Interviewer: The target is an integrase core domain-containing protein from Alphaproteobacteria.

Target sequence: MRRENPTYGKEKISIILKRDHGQILNESTVGRLFNHLKLKGLIVNSPSDLRTKRKRNFKGHAKPWTFKDYKTMRLGERVQIDHMTVTKNGICFKHFQAWERRSKFIDTSVYAHAKSSSAKRFLLEFVKQAPFKIHSIQVEGRSEFMAKFEEACEDLGIPLIVLPPKKSTYNGGVERGNRIFREEFYNKNNLLADSIGSMRFELSQAVLKYNSYRPHRALKGLTPLQYIHSHILEAS

Starting binder: MKEILNKLFNELYDAESEKELNRDYYKLMRYIQEKFESGKLSEDEREDFVRLAKYIYRAQMFDIEEAEQ

Folding the sequences together gives this model.
């Protein structure tokens, strides 16, 4: 019974380890171990760590990140985008997520690889489906958000904002949304999809349910869709 | 206008069949277009309402299909 404990990440990992192994590991200990393994080179951060030369830099139309108080942001002013790797039902794939701060709105899809072409496809579908105008997109400076993705942002007229490495916590909203889907969608025993296409279909329905039925305390009990509705109506 | 828009959006939320949903959707979309053409809505406002209507339509269609046979 998970629904009364919304805290994720290191705390959730500690709880799982206690249940499954009779051990107590706090979330900070797990985090230190993971970072230690990365520093020793025992785990690979991403395929881009192994790549040689190619255009990995933004073409210069991307803008450096600056702080802005979320209370002054309009709907769609800065949408966070990121991805996570998921393994379920014998397939390994990439879950892309967009998160909008004012409404807590989420959109997602899945792809075999985290290439800039996958990120571009996600962007185009997100822009098509979103119930609000997207004024800018915020990402970490990773290769999937360069090349074809950056070009698509420019073609759409959507400013691309890139976080510096030490500011990754400012993408925390999309990271929390990723944890929701990992814990509540991908962990379901009755999720039987075993292909990218069938997983994408199941995920699209879960996203509609999240936006339509999940109440948020930060929204005074409204769902993301209810918040967007009232906000757009009041602004007109 | 806002009262009528809110009523039309609520009818869209409340649709219980595909037939009702399609009827309510086209009624809402026609009203939005008429108010845009008469100058009562800016282009940006029209686009906002259209984006919202399309999303609600998708969400309600999913609910109707899930509840049916």
């Amino acid at each position: 019974m998970r629904r009364e404990n919304p805290t994720y990440g290191k705390e959730k990992i500690s709880i799982i380890l206690k249940r499954d192994h009779g051990q107590i590991l706090n979330e900070s200990t797990v985090g230190r171990l993971f970072n230690h393994l990365k520093l020793k080179g025992l785990i690979v951060n991403s395929p881009s760590d192994l790549r040689t030369k190619r255009k990995r830099n933004f073409k210069g139309h991307a803008k450096p990140w600056t702080f802005k108080d979320y209370k002054t942001m309009r709907l769609g002013e800065r949408v966070q985008i990121d991805h996570m790797t998921v393994t379920k039902n014998g397939i390994c794939f990439k879950h892309f997520q967009a998160w909008e701060r004012r409404s807590k709105f989420i959109d997602t899809s899945v792809y075999a690889h985290a290439k800039s072409s996958s990120a571009k496809r996600f962007l185009l579908e997100f822009v098509k489906q979103a119930p609000f105008k997207i004024h800018s997109i915020q990402v970490e400076g990773r290769s999937e958000f360069m090349a074809k993705f950056e070009e698509a942002c420019e073609d759409l007229g959507i400013p691309l904002i890139v976080l510096p490495p030490k500011k990754s916590t400012y993408n925390g909203g999309v990271e929390r949304g990723n944890r929701i889907f990992r814990e509540e969608f991908y962990n379901k025993n009755n999720l039987l999809a075993d292909s990218i296409g069938s997983m994408r279909f199941e995920l699209s329905q879960a996203v509609l349910k999240y936006n339509s039925y999940r109440p948020h305390r930060a929204l005074k009990g409204l769902t993301p869709l209810q918040y967007i509705h009232s906000h757009i109506l009041e602004a007109s | 206008m806002k009262e009528i828009l809110n009523k039309l959006f609520n009818e869209l939320y409340d649709a219980e069949s595909e037939k009702e949903l399609n009827r309510d959707y086209y009624k809402l979309m026609r009203y939005i277009q008429e108010k845009f053409e008469s100058g009562k809505l800016s282009e940006d406002e029209r686009e906002d309402f259209v984006r919202l209507a399309k999303y609600i339509y998708r969400a309600q269609m999913f609910d109707i299909e899930e509840a049916e046979q």

Designer: All structures and outcomes here come from computational prediction, not measurement, and real binding may differ.

Interviewer: What happens with E45K and D48E?

Designer: The candidate ranks far worse. Both changes lie in the binder's third helix. Lys45 keeps the old glutamate's contact with target Ser236 and adds a hydrogen bond to the Ile232 backbone, while position 48 stays peripheral. Binder Arg51 trades packing against target Phe132 and Lys133 for backbone hydrogen bonds, which may be the cost.

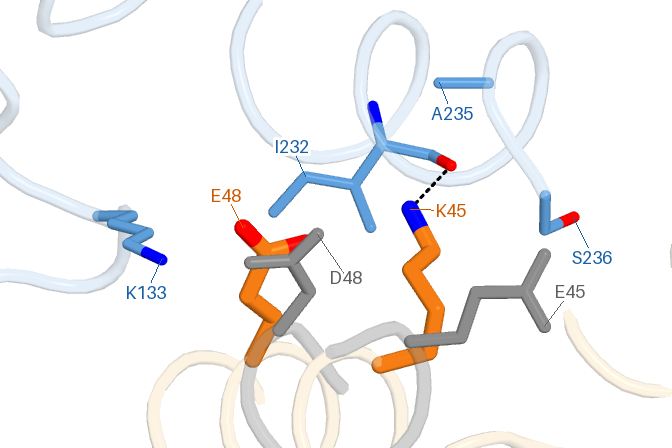
E45K and D48E near target Lys133, Ile232 and Ser236, with old side chains gray, new ones orange and target residues blue. Dashes in these pictures mark polar contacts in a single prediction; the discussion ignores those that don't recur across predictions.

Interviewer: And K2M with R58N?

Designer: They are expected to hurt. In the first helix, methionine cannot make Lys2's hydrogen bonds to the target backbone at Glu234 and Ser236. In the third, the short asparagine loses Arg58's hydrogen bond to target Gln129 and only grazes Leu208.

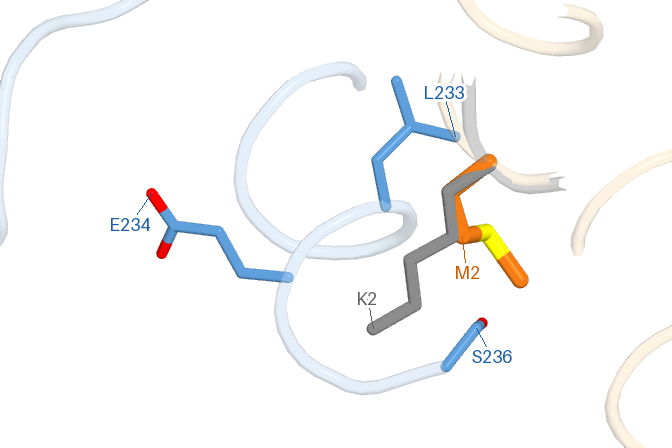
K2M beside target Leu233, Glu234 and Ser236.

Interviewer: How about E43A, E45M and F62S?

Designer: This candidate ranks better and becomes the working design. Met45 lies against target Ile232 and Ala235 as well as Ser236, plausibly suiting that nonpolar patch better than glutamate. Ser62 replaces phenylalanine's packing against target Gln205, Leu208 and Lys209 with a hydrogen bond to Gln205. Position 43 makes no lasting contact either way. The binder also shifts, and no single change can take the credit.

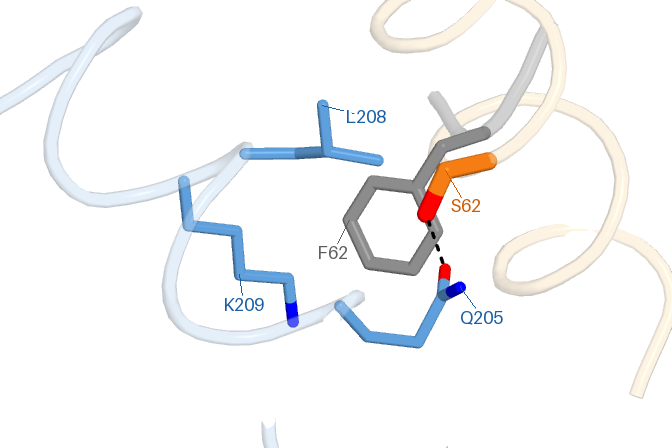
F62S beside target Gln205, Leu208 and Lys209.

Interviewer: What do L5M, I56E and R58F do?

Designer: They are predicted to impair binding severely. Met5 touches target Leu233 as leucine did, but Glu56 puts a charge against target Leu225, where isoleucine offered a hydrophobic partner. Phe58 also gives up the hydrogen bond to target Gln129. Either could contribute.

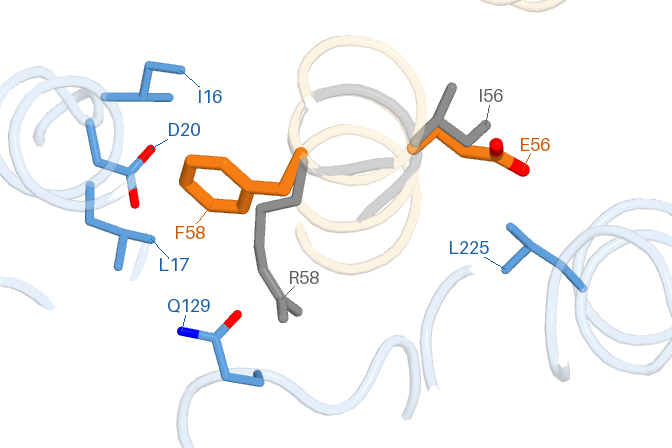
R58F and I56E near target Gln129 and Leu225, with the old binder overlaid on the new pose.

Interviewer: And N6W, F9N and L52M?

Designer: That candidate ranks far worse, with no reliable placement on the target. In the working design, Asn6 hydrogen bonds to target His229, and binder Phe9 and Leu52 rest against the same histidine. Altering three of its neighbours at once may spoil the fit.

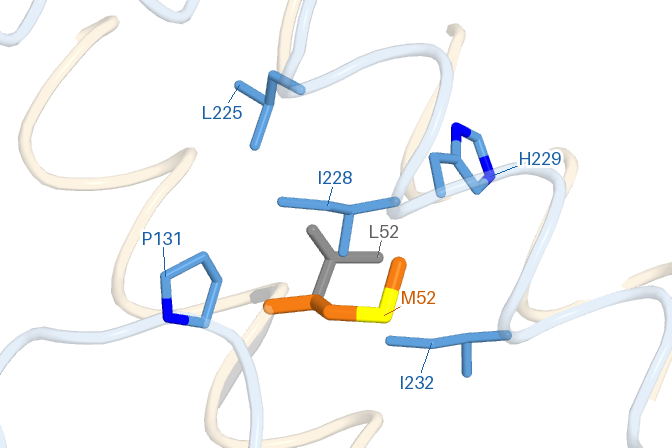
L52M overlaid on the earlier pose, near target Leu225, His229 and Ile232.

Interviewer: What about R58K with Q60Y?

Designer: The pair is expected to hurt badly. Lysine keeps arginine's charge but loses its hydrogen bond to target Gln129 and its packing against Leu208. Tyr60, like the glutamine, only brushes the target. The salt bridge from binder Glu66 to target Lys209 also disappears.

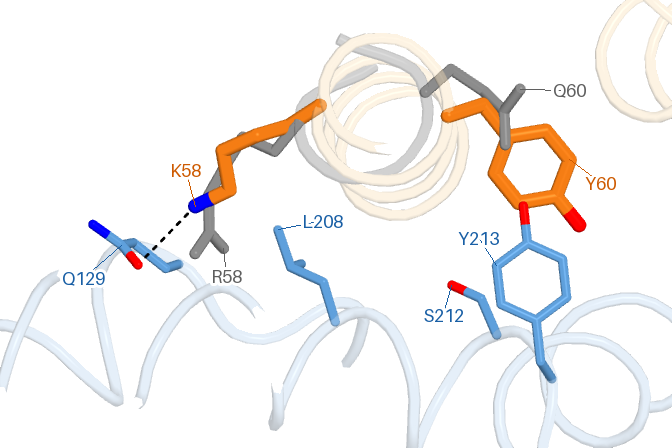
R58K and Q60Y near target Gln129, Leu208, Ser212 and Tyr213.

Interviewer: How do F49V, Y55L and Q60M fare?

Designer: They rank worse. Phe49 spans target Ile232, Leu233 and Ser236, whereas valine reaches only Ile232. Leu55 retains part of tyrosine's packing but loses target Leu208 and the hydrogen bond to Asn211. Position 60 stays marginal. The smaller side chains probably cover this surface less well than the rings.

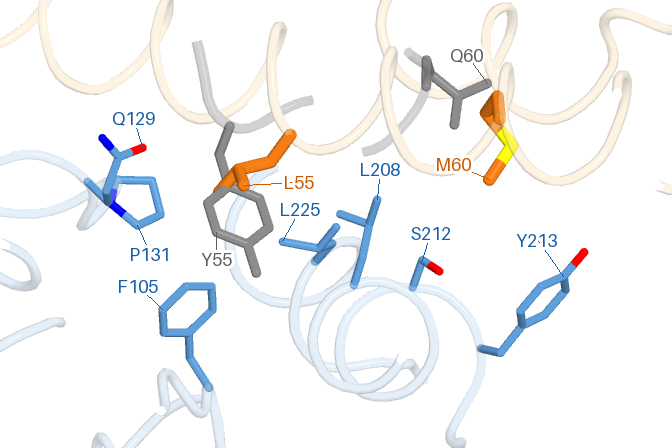
Y55L and Q60M near target Phe105, Pro131, Leu208, Ser212 and Leu225.

Interviewer: And Y13R with S62F?

Designer: The ranking is essentially unchanged, so the working design stays. Arg13 hydrogen bonds to target His229, where tyrosine leaned on target Leu225. Phe62 swaps serine's hydrogen bond for packing against target Gln205 and Lys209. These trades may each be neutral, or they may cancel.

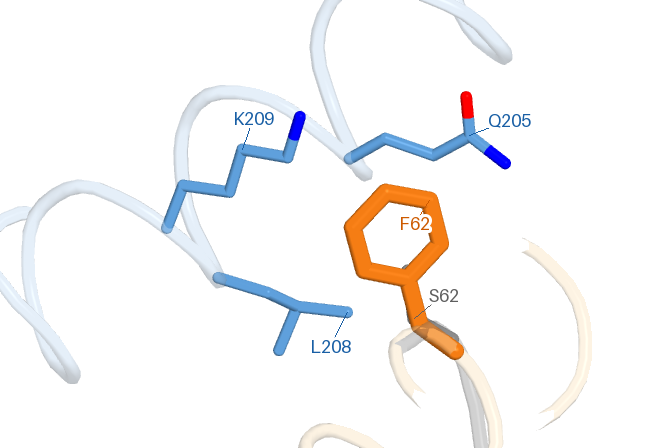
S62F beside target Gln205, Leu208 and Lys209.

Interviewer: What comes of F9A, Y13K and R58M?

Designer: Together they are predicted to impair binding greatly. They replace Phe9 against target His229, Tyr13 against target Leu225, and Arg58 against target Gln129 and Leu208. The candidate has no dependable pose, so its contacts cannot say which change matters.

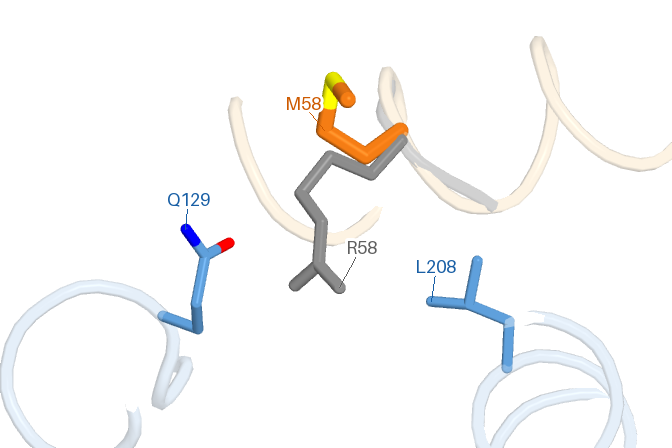
R58M overlaid on the earlier pose, near target Gln129 and Leu208.

Interviewer: And F49L with R51Q?

Designer: This ranks far worse, and its placement is again uncertain. Binder Phe49 had covered target Ile232 and Leu233, while Arg51 lay along the target loop from Pro131 to Lys133. Shrinking both may deprive the third helix of support on two patches.

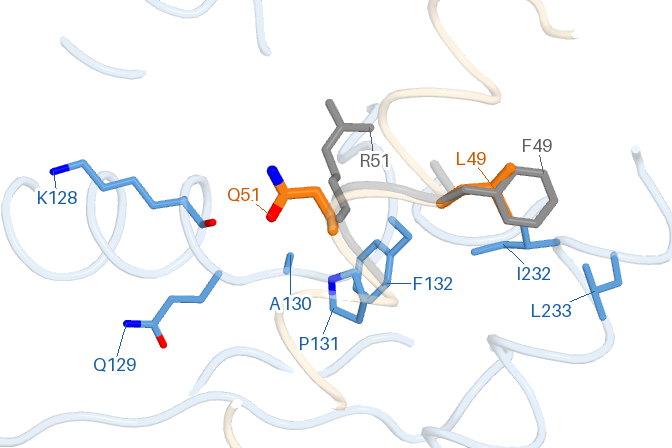
R51Q and F49L near target Pro131, Phe132, Ile232 and Leu233.

Interviewer: What about the charge reversals R58E and D63R?

Designer: They are expected to hurt. Glu58 still meets target Leu208 but no longer bonds to Gln129. Arg63 keeps aspartate's hydrogen bond and packing with target Tyr213. The contacts point toward position 58, though the changes are not separated.

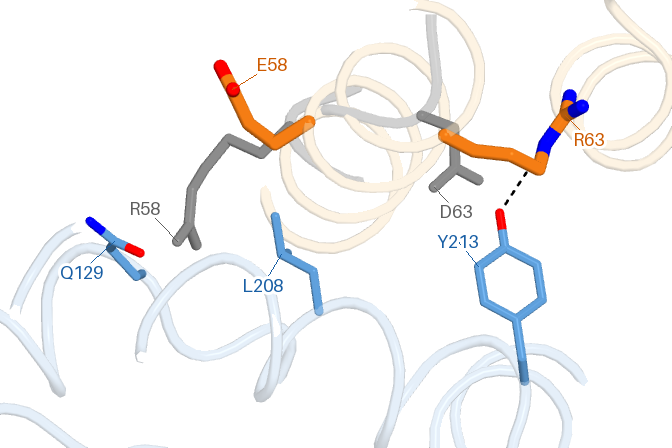
R58E and D63R near target Gln129, Leu208 and Tyr213.

Interviewer: How do K2V, N10L and A59L turn out?

Designer: The candidate ranks far worse. Val2 loses lysine's hydrogen bonds to the backbone at the target's end, and Leu10 loses a faint contact with target His229. Leu59 reaches target Ser212 in addition to Leu208, and its bulk may be why the binder shifts. Binder Asn6 and Ile56 lose their respective holds on target His229 and Leu225.

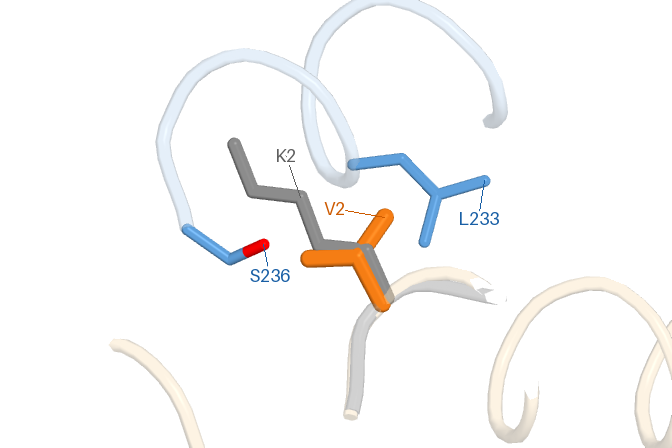
K2V near target Leu233 and Ser236, with the old binder overlaid on the new pose.

Interviewer: And F9A with R58M?

Designer: That pair is predicted to improve binding greatly and is carried forward. Ala9 hardly reaches target His229, and binder Tyr13 now packs against that histidine and hydrogen bonds to it. Met58 keeps target Leu208 while losing Gln129. Removing the Phe9 ring may help Tyr13 settle. The earlier candidate with these same changes plus Y13K ranked far worse, which isolates tyrosine as much preferable to lysine in this setting.

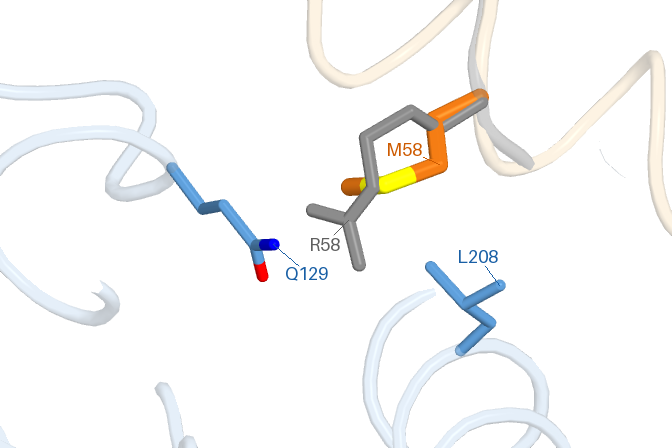
R58M near target Gln129 and Leu208, with the old binder overlaid on the new pose.

Interviewer: What do L5R, Y13F and M58L give?

Designer: They give a far worse ranking, with no trustworthy pose. Phe13 lacks the hydroxyl that can bond to target His229. Arg5 puts a charge where leucine skimmed target Leu233, and branched Leu58 replaces flexible methionine against target Leu208. The missing hydroxyl is a plausible cause, but it is not isolated.

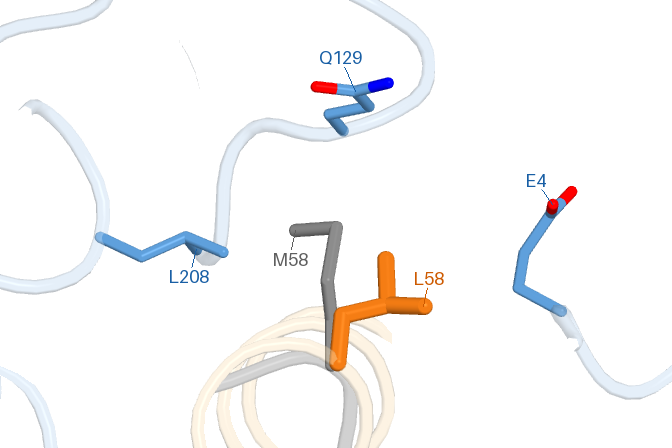
M58L overlaid on the earlier pose, near target Gln129 and Leu208.

Interviewer: And Y13L, E18P and Y25L?

Designer: These are expected to hurt severely, and the binder cannot be placed with confidence. Leu13 has neither the ring nor the hydroxyl that tyrosine offers target His229. Binder Glu18 and Tyr25, in the second helix, had no stable target contact, so any effect there might come through the fold.

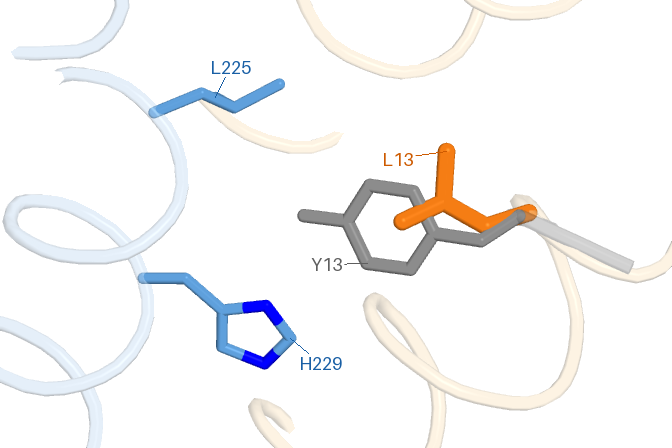
Y13L overlaid on the earlier pose, near target Leu225 and His229.

Interviewer: What about Y25L, Y26F and M45Q?

Designer: The candidate ranks worse. Binder positions 25 and 26 stay off the interface, while polar Gln45 only skims target Ala235 and Ser236, where methionine sat closely. The pose moves too, perhaps from that looser contact or from repacking within the binder.

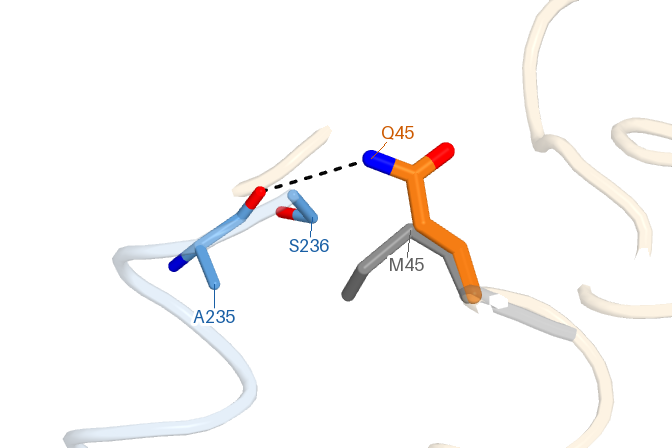
M45Q near target Ala235 and Ser236, with the old binder overlaid on the new pose.

Interviewer: How does E18L with L52W do?

Designer: It is predicted to impair binding sharply, leaving no convincing pose. Binder Leu52 fits against target His229 and Ile232, where tryptophan is probably too large. Binder Glu18 was away from the interface, though its replacement could also matter.

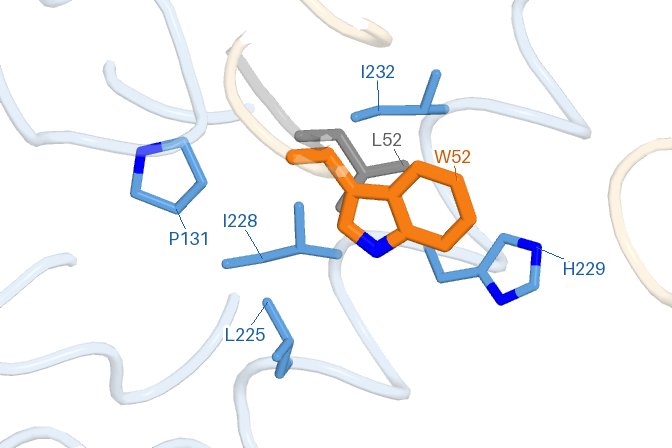
L52W among target Pro131, Leu225, Ile228, His229 and Ile232.

Interviewer: And M45R, M58R and D63A?

Designer: They are expected to help, and all three are kept. Arg45 retains methionine's contact with target Ala235 and adds hydrogen bonds to the backbone of Ile232 and Ala235. Restored Arg58 regains its bond to target Gln129 while still touching Leu208. Ala63 gives up aspartate's hydrogen bond to target Tyr213, a loss the gains apparently outweigh.

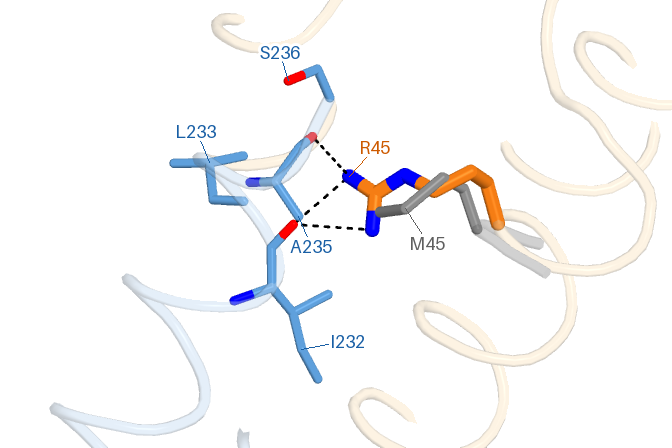
M45R beside target Ile232, Leu233, Ala235 and Ser236.

Interviewer: Which design comes out best overall?

Designer: That one, which ranks far better than the start and has a confidently predicted interface. It carries F9A, E43A, E45R, F62S and D63A.

Its sequence: MKEILNKLANELYDAESEKELNRDYYKLMRYIQEKFESGKLSADRREDFVRLAKYIYRAQMSAIEEAEQ

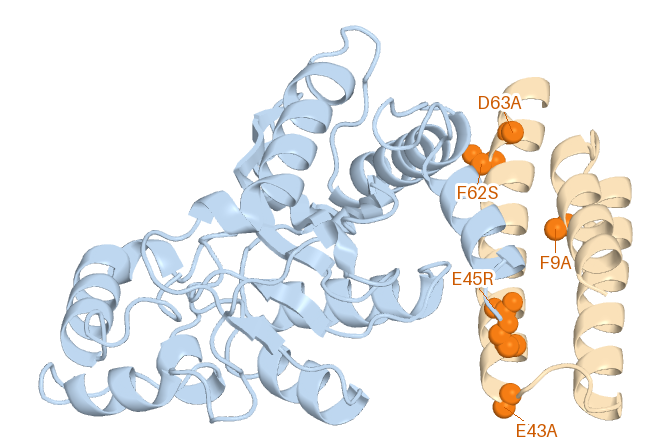
The final complex, with the target pale blue, the binder pale orange and side chains that differ from the start as orange spheres.

Interviewer: So what does this target want from a binder?

Designer: The predictions favor a third helix with a hydrophobic face: aromatic Phe49 against target Ile232 and Leu233, medium-sized Leu52 against target His229, and Ile56 against target Leu225. Binder Tyr55 sits among target Phe105, Pro131 and Leu208 and hydrogen bonds to Asn211. From the first helix, they favor Asn6 and Tyr13 bonding to target His229, with a small residue at binder position 9.

Around that core, the best design has Arg45 bonding to the backbone at the target's end, Arg51 along the target's Pro131 loop, and Arg58 reaching target Gln129 and Leu208. Methionine also appears at binder positions 45 and 58 in improved candidates, while lysine appears only in far worse ones, so positive charge alone seems insufficient. Binder Ser62 and Glu66 add polar contacts with target Gln205 and Lys209.

The predictions disfavor candidates that shrink the binder's rings at 49 and 55, put tryptophan at 52 or a charge at 56, or replace Tyr13 once position 9 is alanine. Of these, only the penalty for Y13K is isolated, and the rest are inferences from changes made together.